# Nanobody binder to a Thermotogae cysteine methyltransferase

Target, cysteine methyltransferase from Thermotogae (possibly one domain of it): MGGKSSLYKRIYETVRRVPRGKVATYGQIANIVGCTPRMVGFALAALKADDVPWHRIVNSKGTISLKDSDWGVIQRQMLEDEGIEFNEKKIDLARFGWQGDEY

Starting nanobody, numbered sequentially along the chain: DVQLVESGGGLVQPGGSLRLSCAASESLSSIPFMAWYRQGPGEQRELVAVIVSNGFTYYADSVKGRFTISRDNAKNMVYLLMSNLRPEDTAVYYCNRRNRDPWGQGTQVTVSS

This is the structural model for those sequences.
């Protein structure tokens, strides 16, 4: 119970580090934090803080996981505003993928 | 947490107009998007419109062409201009950042002849 709250804080702190114009995958965040991609998904779904760039988190295929919701459309637009390019539904993770904390 | 206060609702005849206001307790310039939702009698709350900090706007199909969302960062205000109102637009309207608790009290819009 207490570990879940601490886990979510670590996930949010890690997501905050993803810079404008880059994306990270759920798996990438999970590896940094030491949890599962599903736990990252749950944490972002429960997000209440305003300053966590949840829109920069995509699945391992480079696609938006919120595909059947209005929020998926909004997420795509937010990423495009940051200069991220889509080829149909996919983002080229080699070009736009966050390399993690570089230092 | 940001506190959001809705206002501007009222009783209006079909075809009429209203402007809803959402006052934020924090600077809107640091908030990536703001949204309007509505909840009609016996219905679930639904997303109506979104404005993103880059100027992108989204509208539910049921309100496209009739509603306009805008923001005034200097006044910390988000607006929903509703035109050509219909009885099915009757609802309590809420502003929020992302379908999150807590919700404000909302502002009632009633479209009736």
């Amino acid at each position: 119970m207490g570990g879940k709250s601490s886990l979510y804080k670590r996930i949010y702190e890690t997501v905050r580090r993803v810079p404008r114009g880059k994306v990270a995958t759920y798996g990438q965040i999970a590896n940094i934090v030491g949890c599962t991609p599903r736990m990252v998904g749950f944490a972002l779904a429960a997000l209440k803080a305003d300053d966590v760039p949840w829109h920069r988190i995509v699945n391992s295929k480079g696609t938006i996981s919120l595909k059947d919701s209005d929020w998926g459309v909004i997420q795509r637009q937010m990423l495009e505003d940051e200069g991220i390019e889509f080829n149909e539904k996919k983002i080229d993770l080699a070009r736009f993928g966050w390399q993690g904390d570089e230092y | 947490d940001v506190q959001l206060v809705e206002s501007g609702g009222g009783l209006v005849q079909p075809g009429g107009s209203l402007r809803l206001s959402c006052a934020a307790s924090e600077s809107l310039s640091s908030i990536p998007f703001m949204a309007w939702y509505r909840q009609g009698p016996g219905e679930q709350r639904e997303l109506v419109a979104v404005i993103v900090s880059n100027g992108f706007t989204y509208y539910a199909d049921s309100v496209k062409g009739r509603f306009t969302i805008s923001r005034d960062n200097a006044k910390n205000m988000v607006y929903l201009l509703m035109s050509n109102l219909r009885p099915e637009d009757t609802a309590v309207y809420y502003c929020n950042r992302r379908n999150r608790d807590p919700w404000g009290q909302g502002t009632q819009v009633t479209v009736s002849s």

Every structure, contact and effect on binding described here is computed by a structure prediction model, not measured at the bench.

## 1. Phe33→Val and Arg98→Val

The first mutant combines Phe33→Val in CDR1 with Arg98→Val in CDR3. Its predicted affinity is lower than that of the starting nanobody, which remains the best design so far. Before the change, Phe33 lies against target residues Trp54, Trp71 and Met78, and Arg98 rests on target Trp54. The model does not settle on a reliable arrangement for the mutant, so the new contacts of either valine cannot be read. Both substitutions shorten a side chain facing target Trp54, and reduced coverage there may explain the result. The pair does not show which one matters more.

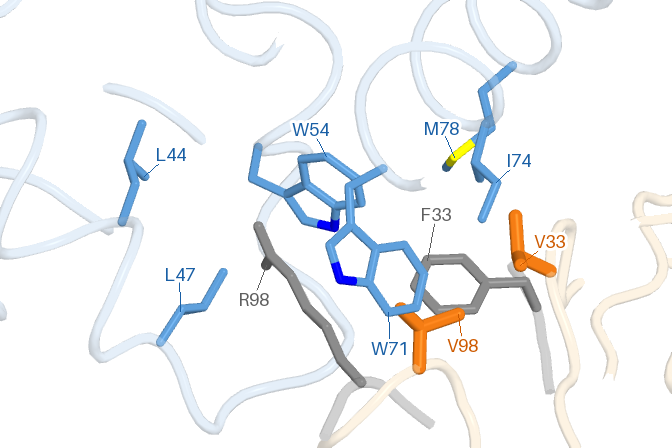
Close-up of Phe33→Val and Arg98→Val, with the old side chains in gray, the new ones in orange and target residues including Trp54, Trp71 and Met78 in blue. Each close-up shows one of several predicted models, with close polar atoms joined by dashes; the discussion ignores those that don't recur across predictions.

## 2. Pro32→Ile and Val52→Ser

This mutant carries Pro32→Ile in CDR1 and Val52→Ser in CDR2. The modelled interface improves, and both substitutions are carried forward. Pro32 has only marginal contact with target Asp50 and Met78. Ile32 instead makes a backbone-to-backbone hydrogen bond with target Asp50, and its side chain lies against target Asp51, Val52 and Pro53. At position 52, slight contact with target Ile74 and Met78 gives way to firmer contact between Ser52 and Met78.

Neighbors shift too: binder Ile31 now reaches target Asp50, Phe33 reaches His55 and Phe56 reaches Met78, while Tyr58 loses its packing against Asp70. The nonpolar fit of Ile32 beside target Val52 and Pro53 probably helps, though the share owed to Ser52 is unknown.

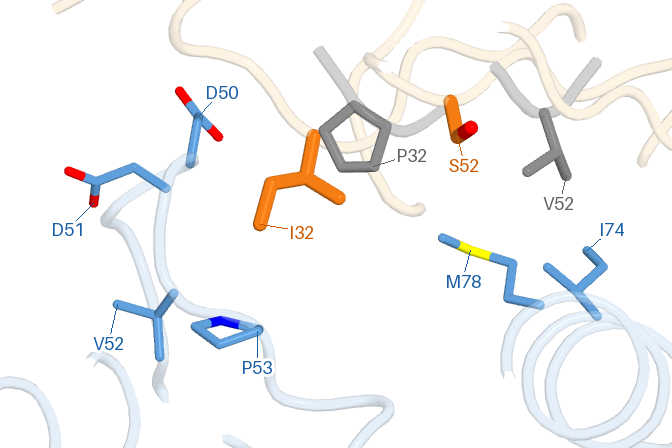
Close-up of Pro32→Ile and Val52→Ser, with target residues Asp50, Asp51, Val52, Pro53, Ile74 and Met78.

## 3. Ile32→Lys and Arg97→Tyr

Here Ile32→Lys in CDR1 is paired with Arg97→Tyr in CDR3. Predicted affinity is far lower, so the best design so far keeps Ile32 and Arg97. In that design, Ile32 holds its backbone hydrogen bond with target Asp50 and covers target Asp51, Val52 and Pro53, while Arg97 forms a salt bridge with Asp50. No dependable placement emerges for Lys32 or Tyr97. Replacing Arg97 with an uncharged tyrosine removes a charge partner for target Asp50, a likely cost, but the mutant cannot separate this from the effect of Lys32.

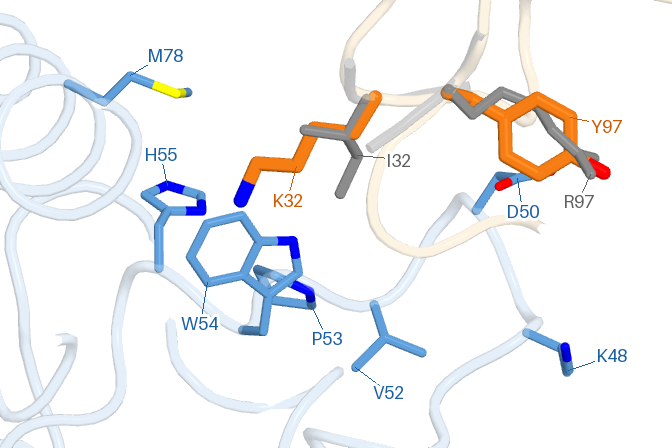
Close-up of Ile32→Lys and Arg97→Tyr laid onto the earlier design's pose, with target residues including Asp50, Val52, Pro53 and Trp54.

## 4. Phe56→Val and Tyr58→Trp

Two CDR2 substitutions are made together: Phe56→Val and Tyr58→Trp. Predicted affinity is higher, and both become part of the best design so far. Val56 keeps the same target neighbors as Phe56: Gln77, Met78 and Asp81. Tyr58 has a hydrogen bond to target Asp70 and lies against Ile74. Trp58 gives up that hydrogen bond but contacts Asp70, Val73 and Ile74. Binder Phe33 also gains contact with target Ile74. The larger aromatic surface of Trp58 may more than repay the lost hydrogen bond, although the gain belongs to the pair as tested.

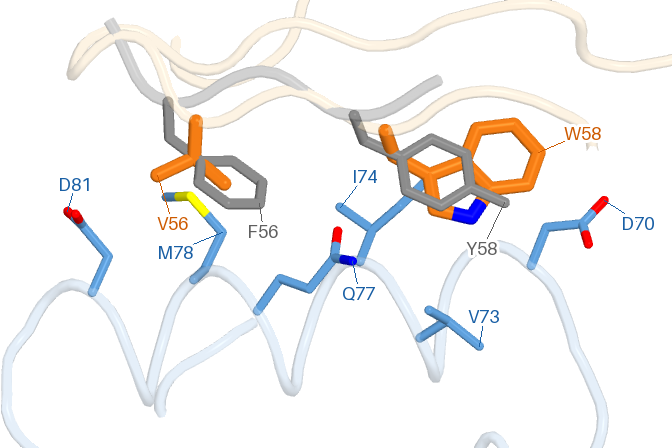
Close-up of Phe56→Val and Tyr58→Trp, with target residues Asp70, Val73, Ile74, Gln77, Met78 and Asp81.

## 5. Ile31→Arg and Trp58→Leu

The substitutions are Ile31→Arg in CDR1 and Trp58→Leu in CDR2. The modelled interface deteriorates badly, and neither is kept. Ile31 had been resting on target Asp50, and Trp58 on Asp70, Val73 and Ile74. The model offers no trustworthy position for either replacement. Leucine is smaller than tryptophan and has no aromatic ring, so poorer coverage of the Asp70 to Ile74 stretch is a reasonable suspicion. Arg31 might have been expected to suit acidic Asp50, but any such benefit does not rescue this mutant.

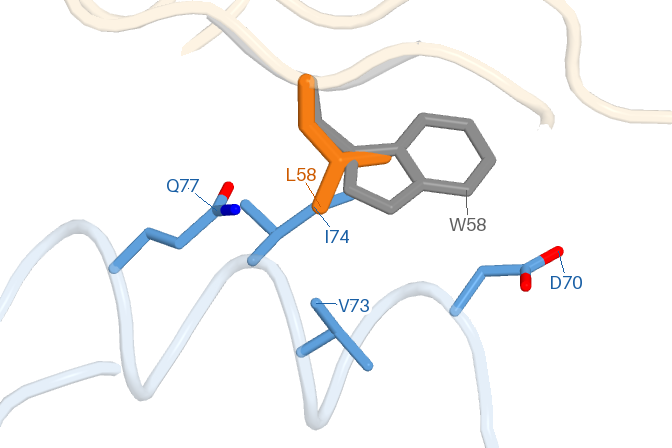
Close-up of Trp58→Leu laid onto the earlier design's pose, with target residues Asp70, Val73, Ile74 and Gln77.

## 6. Phe33→Tyr and Asn54→Arg

This mutant joins Phe33→Tyr in CDR1 to Asn54→Arg in CDR2. Predicted affinity is lower, and the best design so far is unchanged. Yet contacts appear to be gained. Tyr33 still lies against target Trp54, Trp71, Ile74 and Met78, and exchanges packing on His55 for a hydrogen bond to it. Asn54 only grazes target Arg20 and Asp81, whereas Arg54 forms a salt bridge with Asp81 and lies against Arg20. That last contact brings two positive charges close together, and their repulsion may offset some of the gain. The contacts alone do not settle why the pair loses.

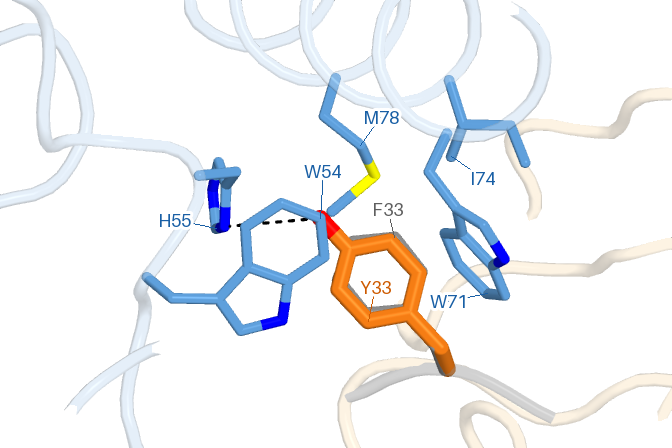
Close-up of Phe33→Tyr, with target residues Trp54, His55, Trp71, Ile74 and Met78.

## 7. Val56→His and Arg100→Asp

Val56→His in CDR2 is tested with Arg100→Asp in CDR3. The predicted affinity falls sharply, and both original residues stay. Val56 sits against target Gln77, Met78 and Asp81. Arg100 does more varied work: its side chain hydrogen-bonds to the backbone of target Lys48 and lies along that residue, while its charge forms a salt bridge with target Asp50. The mutant's own contacts cannot be read with confidence. Asp100 would place a negative charge where a positive one had paired with Asp50, so repulsion is a likely contributor. The effect of His56 remains unseparated.

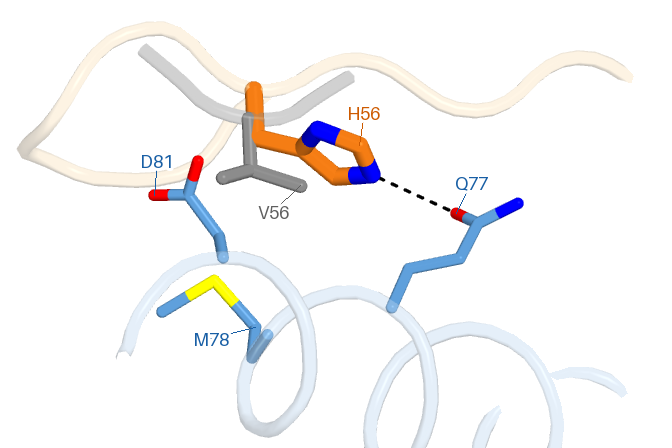
Close-up of Val56→His, with target residues Gln77, Met78 and Asp81.

## 8. Ile31→Leu and Ile32→Glu

Neighboring CDR1 residues change together, Ile31→Leu and Ile32→Glu. The modelled interface is much worse, leaving the best design so far in place. Ile31 contacts target Asp50; Ile32 adds the backbone hydrogen bond with Asp50 and nonpolar contact near Val52 and Pro53. Neither new residue is placed reliably. Glu32 introduces a negative charge close to target Asp50 and Asp51, which probably disfavors binding. Leu31 is a much milder change, but its own effect cannot be judged from this pair.

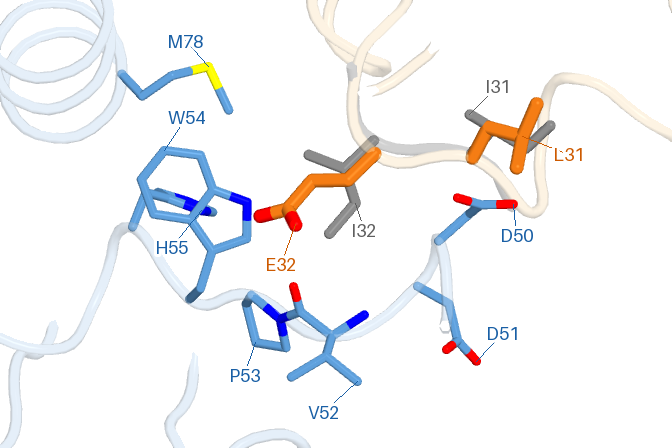
Close-up of Ile32→Glu and Ile31→Leu laid onto the earlier design's pose, with target residues including Asp50, Asp51, Val52 and Pro53.

## 9. Arg98→Pro and Arg100→Ser

Both substitutions, Arg98→Pro and Arg100→Ser, fall in CDR3. Predicted affinity drops by a large margin, and the two arginines are retained. Arg98 rests on target Trp54 and Trp71, while Arg100 holds target Lys48 and pairs with Asp50. The model finds no reliable arrangement for the replacements. Serine is polar but uncharged and short, so it cannot reproduce the salt bridge of Arg100. That loss likely contributes, alongside an unknown effect from Pro98.

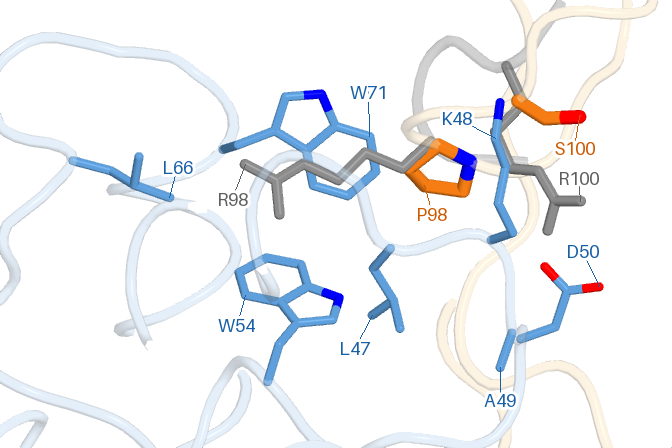
Close-up of Arg98→Pro and Arg100→Ser laid onto the earlier design's pose, with target residues including Lys48, Asp50, Trp54 and Trp71.

## 10. Ile32→Val and Arg98→Leu

Ile32→Val in CDR1 is combined with Arg98→Leu in CDR3. This mutant has far lower predicted affinity and is set aside. Ile32 had bridged to target Asp50 through the backbone and covered Asp51, Val52 and Pro53; Arg98 had covered target Trp54 and Trp71. The new contacts are too uncertain to interpret. Val32 stays nonpolar and is only slightly smaller, whereas Leu98 removes a positive charge beside two aromatic residues. The latter looks like the more disruptive change, but that is an inference, not an isolated effect.

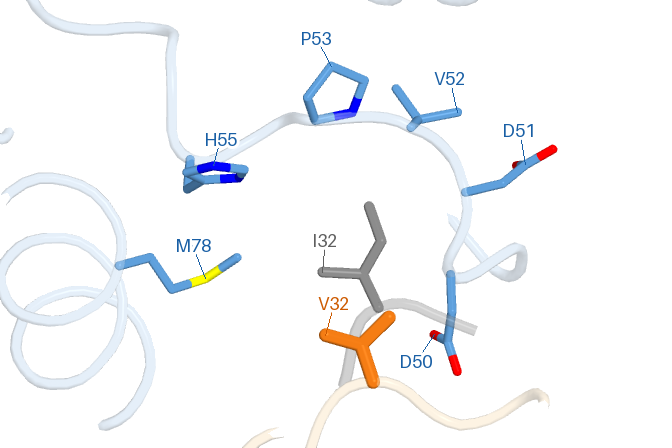
Close-up of Ile32→Val, with target residues Asp50, Asp51, Val52, Pro53, His55 and Met78.

## 11. Leu28→Ile and Phe33→Val

Two CDR1 substitutions, Leu28→Ile and Phe33→Val, are introduced together. Predicted affinity is far higher, and both are carried forward in the best design so far. Residue 28 has no steady target contact before or after. Val33 keeps contact with target Trp54, Trp71 and Met78 but gives up His55 and Ile74. Elsewhere, binder Trp58 loses contact with Val73, and Arg97 loses its packing on Asp50 while keeping its salt bridge.

The contact changes do not explain so large a gain. They do show that the smaller, nonpolar valine can still cover the central tryptophans, and that Phe33→Val is not harmful in every setting.

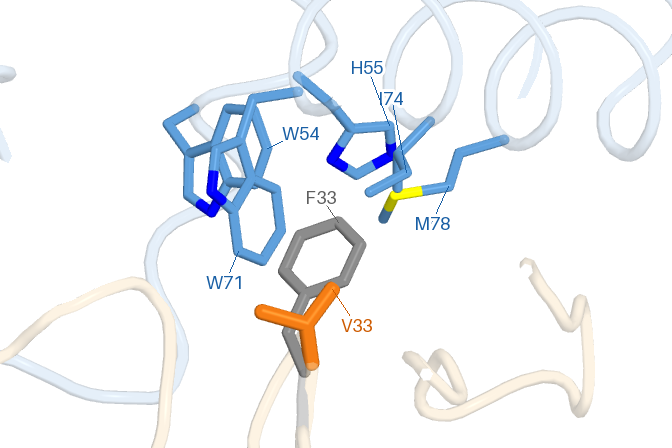
Close-up of Phe33→Val, with target residues Trp54, His55, Trp71, Ile74 and Met78.

## 12. Asn54→Lys and Arg97→Val

The next mutant has Asn54→Lys in CDR2 and Arg97→Val in CDR3. The modelled interface deteriorates, so neither substitution is kept. Lys54 makes the same slight contact with target Arg20 and Asp81 as Asn54 did. Val97 still lies against target Asp50 but cannot maintain the salt bridge formed by Arg97. Loss of that charge pairing is the clearest likely reason, although Lys54 may also add repulsion near Arg20.

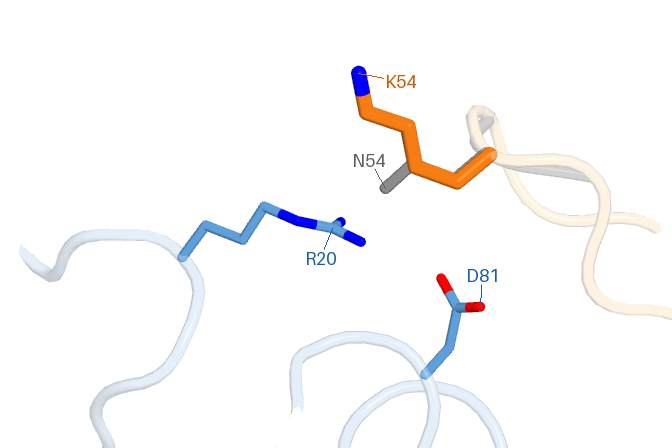
Close-up of Asn54→Lys, with target residues Arg20 and Asp81.

## 13. Arg97→Leu and Arg100→Ile

CDR3 now loses two positive charges through Arg97→Leu and Arg100→Ile. Predicted affinity is lower, and the best design so far retains both arginines. Leu97 is left with only a faint contact to target Asp50. Ile100 still rests on target Lys48, but the hydrogen bond to the Lys48 backbone and the salt bridge with Asp50 are gone. Nonpolar side chains cannot replace this charge pairing, which plausibly accounts for the decline.

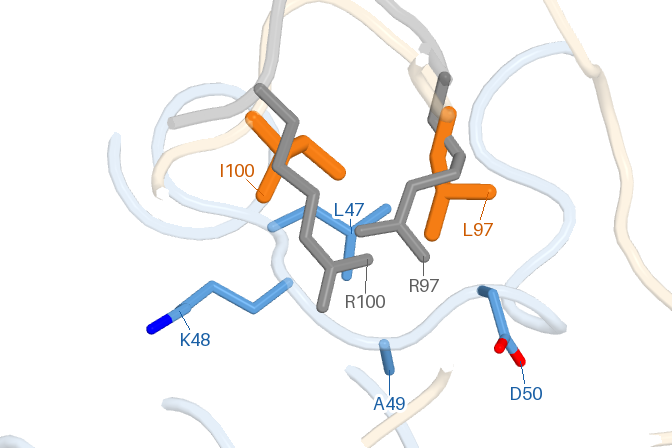
Close-up of Arg100→Ile and Arg97→Leu, with target residues Leu47, Lys48, Ala49 and Asp50.

## 14. Val50→Ile and Arg98→Gln

Val50→Ile in CDR2 is paired with Arg98→Gln in CDR3. Predicted affinity is far lower, despite a contact pattern that looks well preserved. Ile50 still covers target Trp71 and Ile74. Gln98 still lies against Trp54 and Trp71 and even gains a hydrogen bond to Trp54. Binder Trp58 recovers contact with target Val73, and Arg97 again packs on Asp50. These contacts do not explain the loss. Removal of Arg98's positive charge is one possibility, but the best design so far simply keeps both original residues.

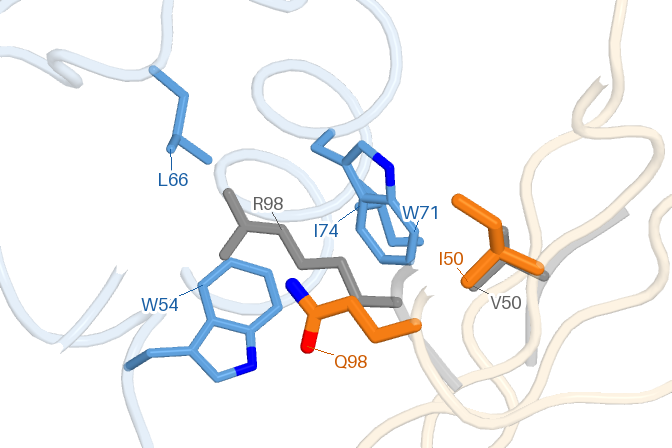
Close-up of Arg98→Gln and Val50→Ile, with target residues Trp54, Leu66, Trp71 and Ile74.

## 15. Val50→Trp and Asn54→Asp

Both substitutions are in CDR2: Val50→Trp and Asn54→Asp. The modelled interface deteriorates greatly, and they are not carried forward. Val50 lies against target Trp71 and Ile74, while Asn54 has only light contact with Arg20 and Asp81. No reliable arrangement is available for the mutant. Tryptophan is much larger than valine, so crowding at position 50 is plausible. Asp54 also brings a negative charge toward target Asp81, and the two effects cannot be divided.

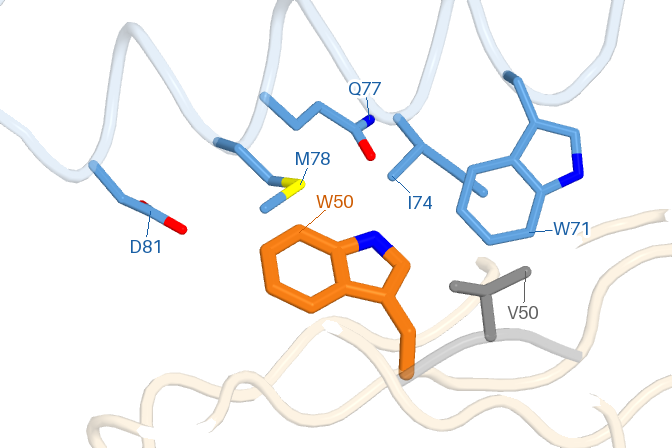
Close-up of Val50→Trp, with target residues Trp71, Ile74, Gln77, Met78 and Asp81.

## 16. Ile31→Lys and Asn54→Thr

This mutant contains Ile31→Lys in CDR1 and Asn54→Thr in CDR2. Its predicted affinity is far lower, and the best design so far stands. Thr54 gains a hydrogen bond to target Asp81, while Lys31 moves its contact from Asp50 to Asp51. Nearby Ile32 loses its backbone hydrogen bond with Asp50 and its packing on Asp51 and Val52, though it now packs on Asp50. This disturbance of Ile32 may outweigh the new contact at Thr54.

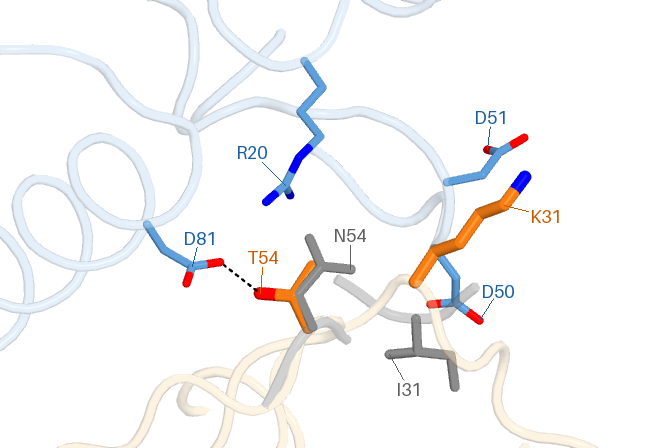
Close-up of Asn54→Thr and Ile31→Lys, with target residues Arg20, Asp50, Asp51 and Asp81.

## The overall best design

The best design overall is the one reached with Leu28→Ile and Phe33→Val, which also carries Pro32→Ile, Val52→Ser, Phe56→Val and Tyr58→Trp. Its predicted affinity is far higher than that of the starting nanobody.

Best nanobody: DVQLVESGGGLVQPGGSLRLSCAASESISSIIVMAWYRQGPGEQRELVAVISSNGVTWYADSVKGRFTISRDNAKNMVYLLMSNLRPEDTAVYYCNRRNRDPWGQGTQVTVSS

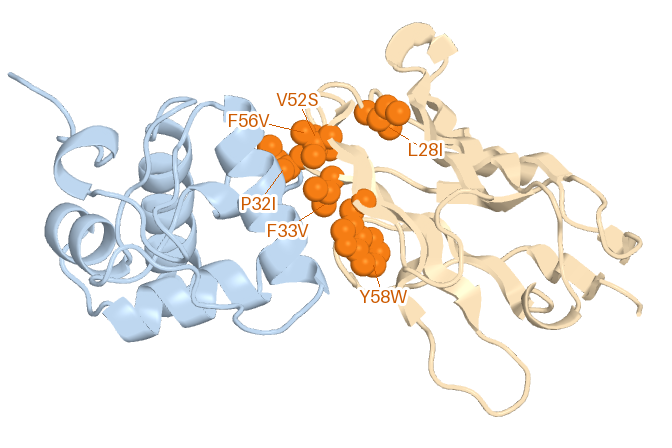
The whole final complex, with the target in pale blue, the binder in pale orange and the side chains that differ from the start shown as orange spheres.

## What this target wants from a binder

The predictions favor a positively charged CDR3 facing target Asp50. Arg97 and Arg100 both pair with it, and Arg100 also holds the Lys48 backbone. Every mutant lacking either arginine scores worse, although each carries a second substitution. Arg98 is best kept against target Trp54 and Trp71: valine, proline, leucine and glutamine all appear in losing pairs, even when glutamine preserves the contacts.

In CDR1, nonpolar residues are favored at 31 and 32, where Ile32 also supplies a backbone link to Asp50. Lysine or glutamate at 32 is best avoided, as is arginine or lysine at 31, with the caution that none was tested alone. Val33 suits the tryptophan surface in the best design, but its gain came together with Ile28.

In CDR2, the predictions favor compact Val50 against Trp71 and Ile74, small Val56 near Gln77 and Asp81, and broad, aromatic Trp58 across Asp70 and Ile74. Ser52 sits acceptably against Met78. Asn54 is best left alone: charged replacements and threonine all occur in losing pairs, even where they gain a contact with Asp81. The broader lesson is that an added contact does not guarantee higher predicted affinity; it must come without disturbing the charge pairs and nonpolar cover already in place.